# Shaping a nanobody against a Piscirickettsia response regulator

The target was the response regulator of citrate/malate metabolism from Piscirickettsia.

Target sequence: MKTIIFIESDKDDAKVFQEVFNQSKTIDCKLLIEDNAEEVFQLLSNGVIEVDLLVLDMSQRKINPHCLLKKIKDDLKEDCPYILVMGESIAELSVESAYREGADCYLIKPEITSRYQEIIYHLENYLVEKKQIPAELNLIDQHKNIA

Starting nanobody, numbered sequentially along the chain: QVQLVESGGGSVQAGGSLRLSCAASGNISDIDTVGWFRQAPGKEREGVAALRLYHGRTYYADSVKGRFTVSLDNAKNTVYLQMNSLKPEDTALYYCAALRLEPVEDYRTYHYTVYWGQGTQVTVSA

Modelled complex:
């Protein structure tokens, strides 16, 4: 059983993600929905929770867990989840900052249901079928390809 | 509701041992993980050890590996932390925590609730 955690403080956006996830037919994945990034990261670092994929909405301006992402990568190593960040900005500095802090994927937070469906489809395929997230969805990959 | 009561704290000289207990009561059937945390004065709370009840897997902070052991007594609904080779830097208030997974309308979606005990003091003299 693979576990996705979605960290989202906006209850409406969390519900949309949950509803789209529940329409998926993949029984090998479960979803944890939480709203407190700092608490989740502490529990991950201390081994109290285990997840395979972490989706973090960074659109909140109050909490920026930059040091916590680095710490999780350092503490968990091979057991570290795949870390996907949803941001608001395509700016090179925002994408580069997320990558340097430990994100494996950065994408712009979806505004419509069909975009959530696409993202969740690829997340489940990554977890179950070992298929990479398409480079066209991951702004980190797009920035890496620039010489 | 889940209630957690820690016991077994006290004072000991460096190199000594203590065994902490965390007795759980209430609606405990859905507890996924029990963990031990500690907080020294002026510091943030940190995780020490955890036990996953379903698979029996254990986790230890690097600072306590090889010295501390977490275990479960199912008959008493009690989790233990055996602390050996204690050092002054192990001085802290030790908390038990229990993680309960609660379904959210669908069998595939959950959120967690963490229940905390009140803590038991451990003091290690040089």
């Amino acid at each position: 059983m693979k576990t996705i955690i979605f960290i989202e403080s906006d209850k409406d956006d969390a519900k949309v993600f949950q509803e789209v996830f529940n329409q998926s037919k993949t029984i090998d994945c479960k979803l944890l929905i939480e709203d407190n990034a700092e608490e989740v990261f502490q529990l991950l670092s201390n081994g109290v929770i285990e997840v395979d994929l972490l989706v973090l909405d960074m659109s909140q301006r109050k909490i920026n867990p930059h040091c916590l992402l680095k710490k999780i990568k350092d503490d968990l190593k091979e057991d570290c989840p795949y870390i996907l960040v949803m941001g608001e900005s395509i700016a090179e500095l925002s994408v580069e900052s997320a990558y340097r802090e430990g994100a494996d994927c950065y994408l712009i937070k979806p505004e419509i249901t069909s975009r959530y469906q696409e993202i969740i489809y690829h997340l489940e395929n990554y977890l179950v079928e070992k298929k990479q997230i398409p480079a066209e969805l991951n702004l980190i990959d797009q920035h890496k390809n620039i010489a | 509701q889940v209630q957690l009561v820690e016991s077994g704290g006290g004072s000991v000289q460096a190199g000594g041992s203590l065994r902490l207990s965390c007795a759980a009561s209430g609606n405990i059937s859905d507890i996924d993980t029990v963990g031990w945390f500690r907080q020294a004065p002026g510091k943030e709370r940190e995780g020490v050890a955890a036990l996953r009840l379903y698979h029996g897997r254990t986790y230890y902070a690097d600072s306590v590996k090889g010295r501390f052991t977490v275990s479960l007594d199912n008959a008493k609904n009690t989790v233990y932390l055996q602390m050996n080779s204690l050092k002054p830097e192990d001085t802290a208030l030790y908390y038990c925590a229990a993680l309960r997974l609660e379904p959210v309308e669908d069998y595939r979606t959950y959120h967690y609730t963490v229940y905390w005990g009140q803590g038991t003091q451990v003091t290690v003299s040089a």

All structures and outcomes here were computed rather than measured, and real binding may differ.

## CDR2 and the CDR3 strand

The first candidate combined R52->W, L99->F and V104->I. Binder R52 had hydrogen-bonded to the backbone of target G47 and V48 and formed a salt bridge with E50. L99 had rested on target V48 and I49, and the V104 backbone had bonded to target Q18. Predicted binding was weaker, and the model could not place the binder reliably. Losing arginine's polar contacts may have contributed, though the three effects could not be separated.

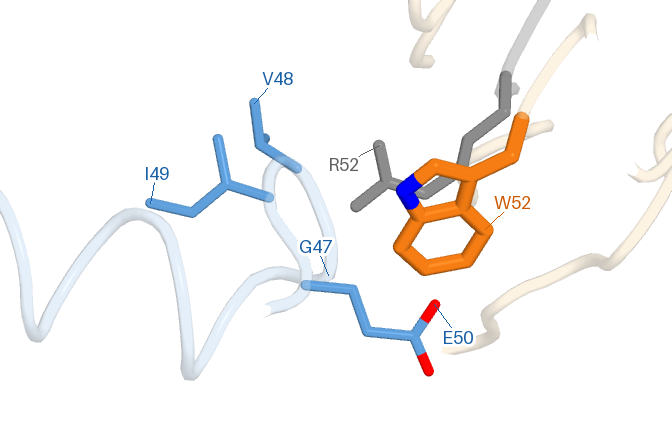
R52->W beside target G47, V48, I49 and E50, with the old side chain gray, the new one orange and target residues blue. These views use one predicted model apiece and draw its polar contacts as dashes; a bond that most other predictions lack is treated as absent in the text.

Next came R108->W and Y110->L in CDR3. Both old residues had paired, strand-like, with the target backbone, at L31 and, for Y110, also I33. R108 had reached the backbone of target F21, S24 and T26 too, while Y110 lay against target K30. By the model, this candidate was far less likely to bind. No dependable pose emerged, perhaps because the new shapes disturbed that pairing.

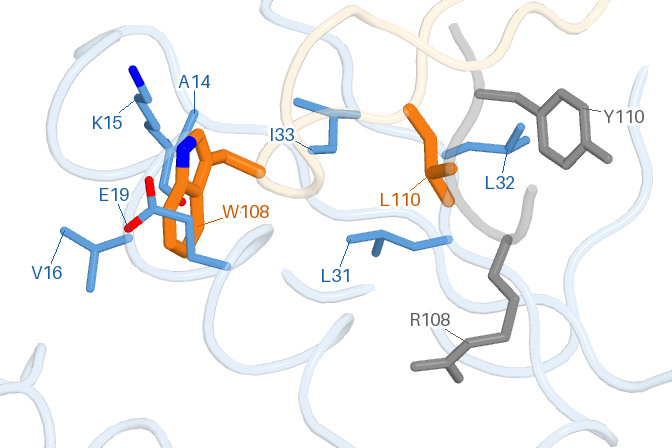
R108->W and Y110->L, laid onto the earlier pose, near target L31, L32 and I33.

R108->G alone removed the side chain that had reached target F21, S24 and T26. It was predicted to bind more weakly, with its placement uncertain. The arginine's bonds may have mattered in this background, or flexible glycine may have loosened the strand.

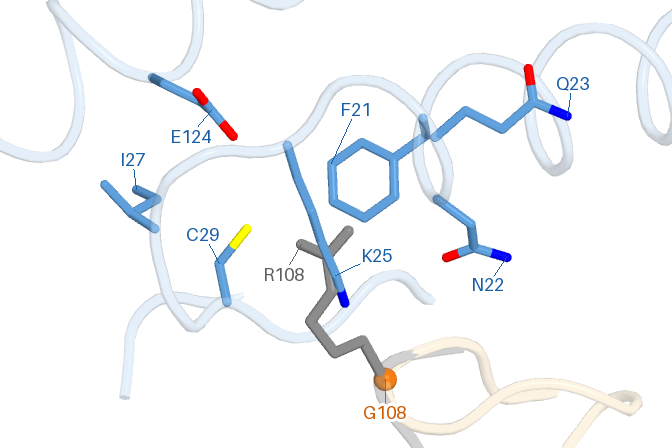
R108->G with target F21, N22, K25 and C29.

Another candidate carried Y59->I, T109->R and V114->T. Binder Y59 had touched target G47 and bonded to E50; T109 had sat among target Q18, L31 and I33, bonding to N22; V114 had only grazed target L43. Binding became far less likely, by the model, and no clear pose remained. A long, charged arginine plausibly fitted threonine's partly apolar niche poorly, although it was not tested alone.

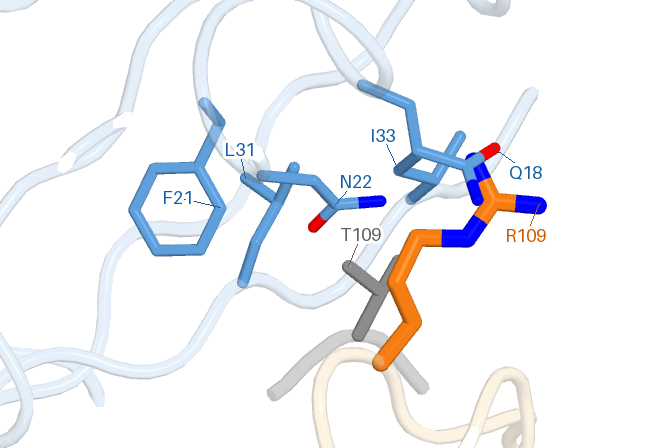
T109->R, laid onto the earlier pose, among target Q18, F21, N22, L31 and I33.

Y59->L, D106->E and Y110->D changed residues that had contacted target G47 and E50, N22, and K30, respectively. The prediction was for much weaker binding, without a trustworthy structure. Aspartate might seem a good partner for target K30, but it favors strands poorly and lacks tyrosine's packing surface, which could be part of the explanation.

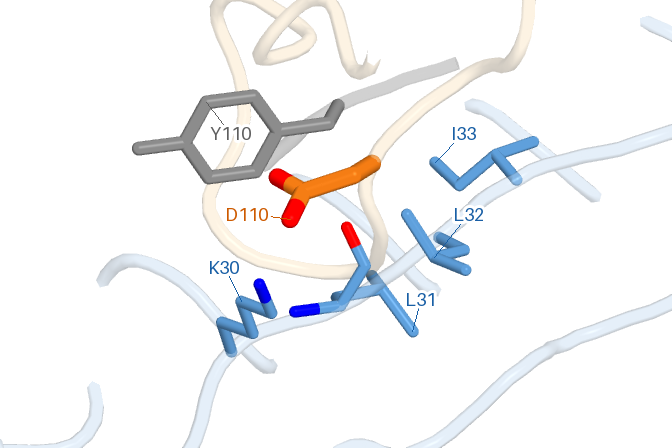
Y110->D, laid onto the earlier pose, alongside target K30 through I33.

R52->T and R108->A shortened two arginines that had bonded to the target backbone, around V48 and F21 respectively. This pair was far less likely to bind, by the model, which found no settled arrangement. Trimming contacts at two separate patches was probably too costly. The starting design remained the current lead.

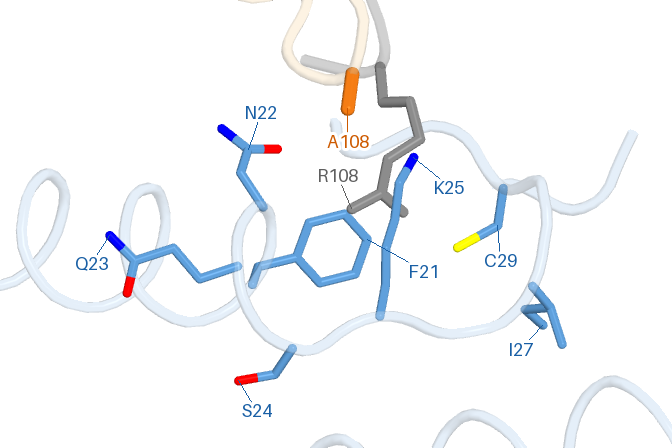
R108->A near target F21, N22, S24 and K25.

## CDR3 against the helix bearing Q18 and N22

E105->D shortened a binder residue that had made no consistent target contact. The candidate was predicted to bind more tightly and became the current lead. D105 hydrogen-bonded to target Q18 and N22, replacing contacts from binder V104 and D106, and binder Y107 settled against N22. With charge unchanged, the shorter side chain presumably positioned its carboxylate better for the two amides.

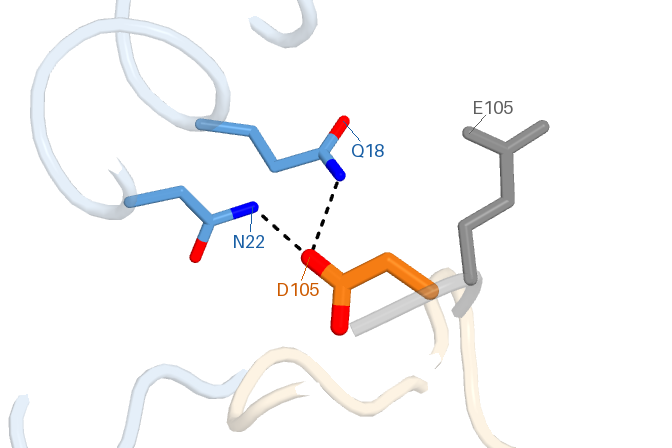
E105->D facing target Q18 and N22.

On that background came L99->F, D105->F and Y107->F. L99 had touched target V48, D105 had bonded to target Q18 and N22, and Y107 had leaned on N22. Modelled binding weakened. F99 reached target L43 as well as V48, and F107 stayed on N22, but F105 merely rested against Q18. Bonds to target N46 and G47 also disappeared. The added hydrophobic surface apparently did not repay the lost hydrogen bonds.

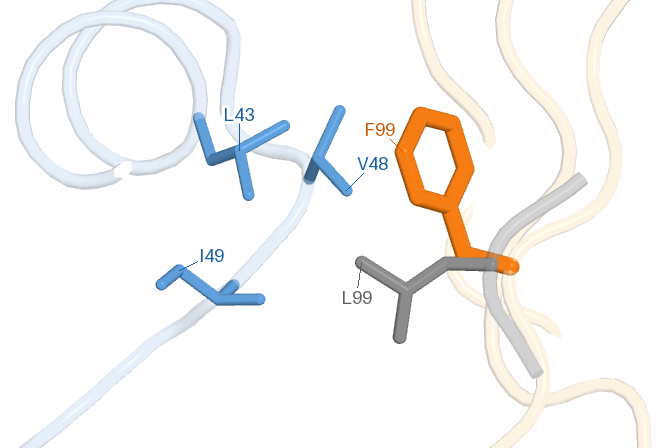
L99->F beside target L43, V48 and I49.

## The strand edge and the surface around L43 and V48

T109->L, Y110->M and H111->Y altered consecutive binder residues. T109 had occupied the niche by target Q18, Y110 had paired with target L31 and I33, and H111 had bonded to target E34. The model made this candidate much less likely to bind and left its position unresolved. Crowding along the paired strand was one possible cause.

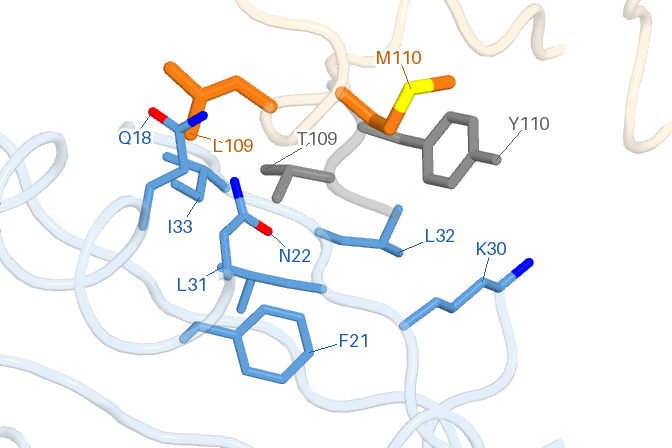
T109->L and Y110->M, laid onto the earlier pose, with target Q18, N22 and K30 through I33.

Y112->R replaced a ring that had lain across target E34, V40 and L43. Predicted binding was far weaker. R112 formed salt bridges with target E34 and E39 but lost V40, while binder D105 lost its bond to target N22 and T109 came off target L31. This partly hydrophobic site seemed to need aromatic packing more than complementary charge.

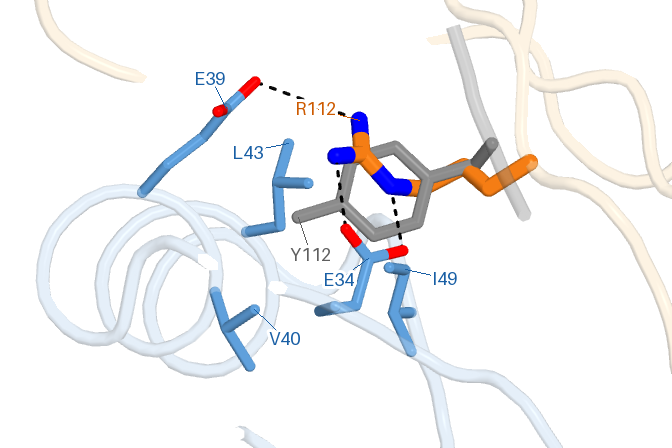
Y112->R among target E34, E39, V40, L43 and I49.

T33->S was paired with T109->V. Binder T33 had touched target V48 and bonded to its backbone, and T109 had bonded to target N22 from its niche. By the model the pair was more likely to bind, making it the current lead. S33 kept both contacts, while V109 packed against target Q18, F21 and L31 without the N22 bond. Elsewhere, binder R52 lost its salt bridge to target E50. Valine, threonine's apolar counterpart, may have suited the niche, but neither mutation was isolated.

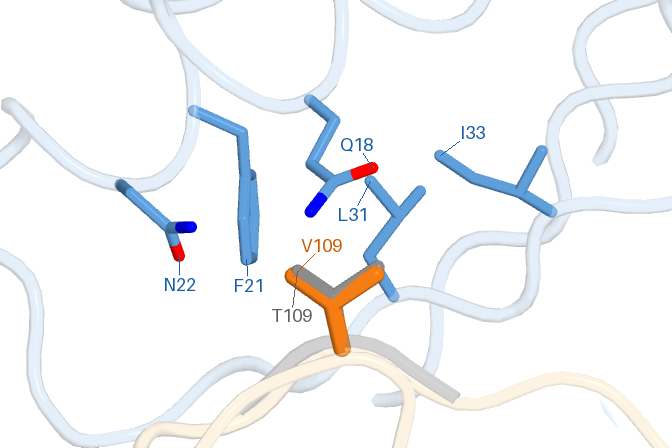
T109->V with target Q18, F21, N22, L31 and I33.

L99->R put a charge where leucine had met target V48 and I49. The result was predicted to bind much more weakly. R99 touched the same two residues, and binder R52 even regained its salt bridge, so contacts alone explained little. Burying a charge against aliphatic side chains was the likely penalty.

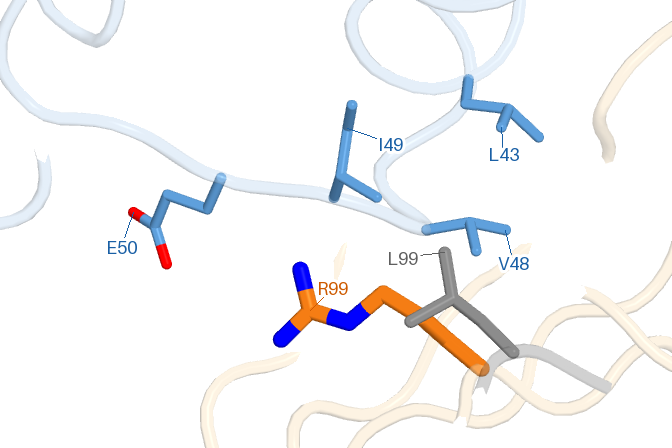
L99->R near target L43, V48, I49 and E50.

## The G47 loop and the flanks of the CDR3 strand

R52->H and R108->Y came with the reversion V109->T. R52 had bonded to the backbone of target V48. R108 had bonded widely around target F21 to L31 and formed a salt bridge with E124, and V109 had touched target Q18, F21 and L31. Tighter binding was predicted, and this became the current lead.

H52 bonded to the backbone of target G47 and lay against V48 and E50, while binder W36, A49 and A50 gained contacts with target N46. Y108 retained only its backbone pairing with target L31, and T109 recovered target I33. Better seating around N46 may have outweighed the loss of R108's network, though no single mutation could be credited.

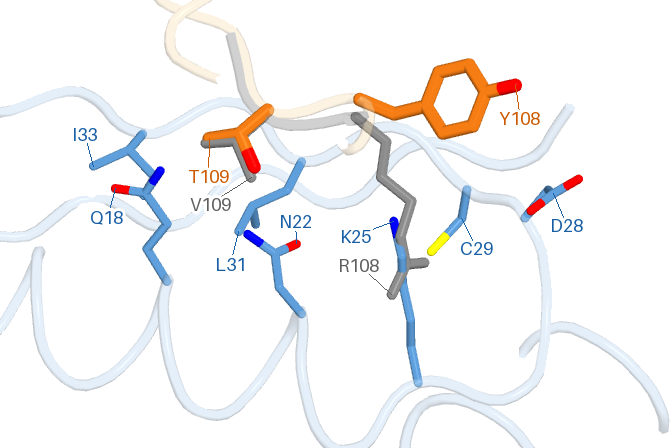
R108->Y and V109->T with target Q18, N22, C29, L31 and I33.

Y108->S and Y112->F followed. Y108 had offered only backbone pairing, whereas Y112 had covered target E34, V40, L43 and I49 and hydrogen-bonded to E39. Predicted binding was essentially unchanged, so the current lead stayed. S108 preserved the pairing, and F112 kept the packing without the E39 bond, suggesting that the ring at 112 mattered more than its hydroxyl.

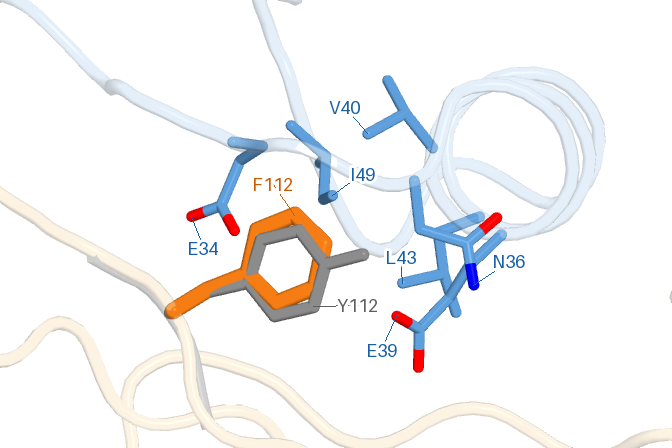
Y112->F among target E34, E39, V40, L43 and I49.

Y108->H alone changed the residue whose backbone had paired with target L31. It was about as likely to bind, by the model, and was not carried forward. The pairing persisted and binder T109 gained a bond to target N22. In this background, position 108 apparently worked mainly through its backbone.

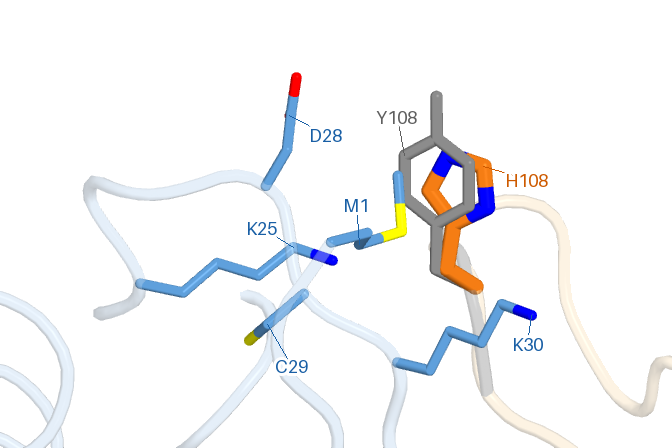
Y108->H near target M1, K25, D28, C29 and K30.

H52->Y and V114->Y enlarged two binder residues. H52 had contacted target G47, V48 and E50, while V114 had no lasting partner. The model predicted far weaker binding. Y52 kept the G47 bond but shifted from V48 to I49, and Y114 reached target L43 and V48. Binder W36 and A49 lost their bonds to target N46, although binder G47 gained one. The extra bulk may have shifted the framework into a poorer fit.

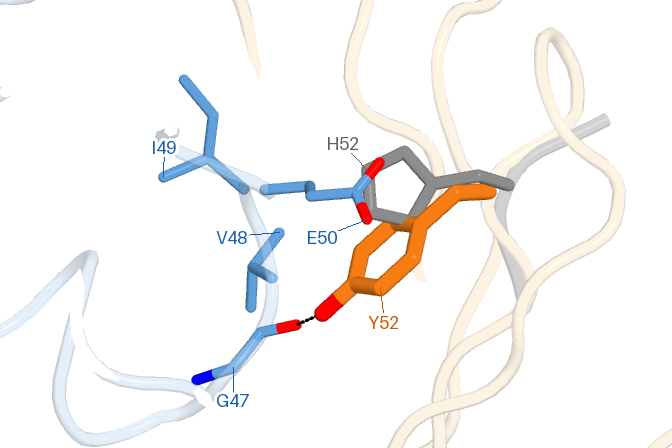
H52->Y, with the old binder laid onto the new pose, beside target G47 through E50.

## The whole interface

The best design carried T33->S, R52->H, E105->D and R108->Y, and was predicted to bind far more tightly than the start, with a confidently modelled interface.

Final sequence: QVQLVESGGGSVQAGGSLRLSCAASGNISDIDSVGWFRQAPGKEREGVAALHLYHGRTYYADSVKGRFTVSLDNAKNTVYLQMNSLKPEDTALYYCAALRLEPVDDYYTYHYTVYWGQGTQVTVSA

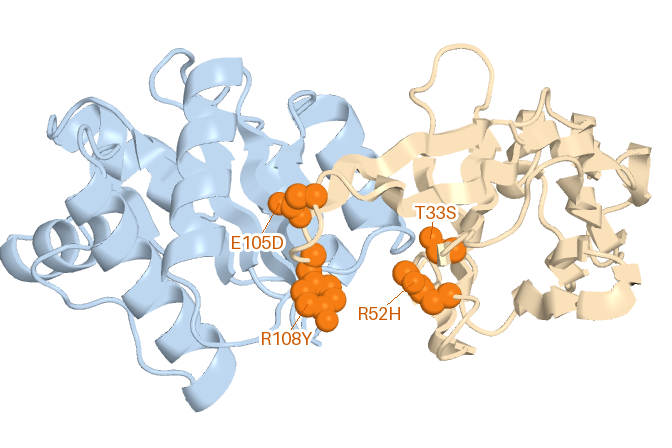
The final complex, with the target pale blue, the binder pale orange and side chains differing from the start as orange spheres.

The predictions favored a CDR3 strand, binder residues 108 to 112, bonded through its backbone to target L31, I33 and E34. Position 109 suited compact threonine or valine, 112 suited an aromatic ring, and 108 accepted tyrosine, histidine or serine in the later background. Y110 and H111 seemed worth keeping, though they were changed only in combinations. Around the strand, the model preferred a short acid at 105 near target Q18 and N22, leucine at 99 against target I49, and a small hydroxyl residue at 33 with histidine at 52 against target V48.

The predictions argued against arginine at the hydrophobic contacts of 99 and 112, even where salt bridges formed, and against glycine at 108. With less certainty, since these came in combinations, they also disfavored long side chains at 109 and large aromatic rings at 52 or 114.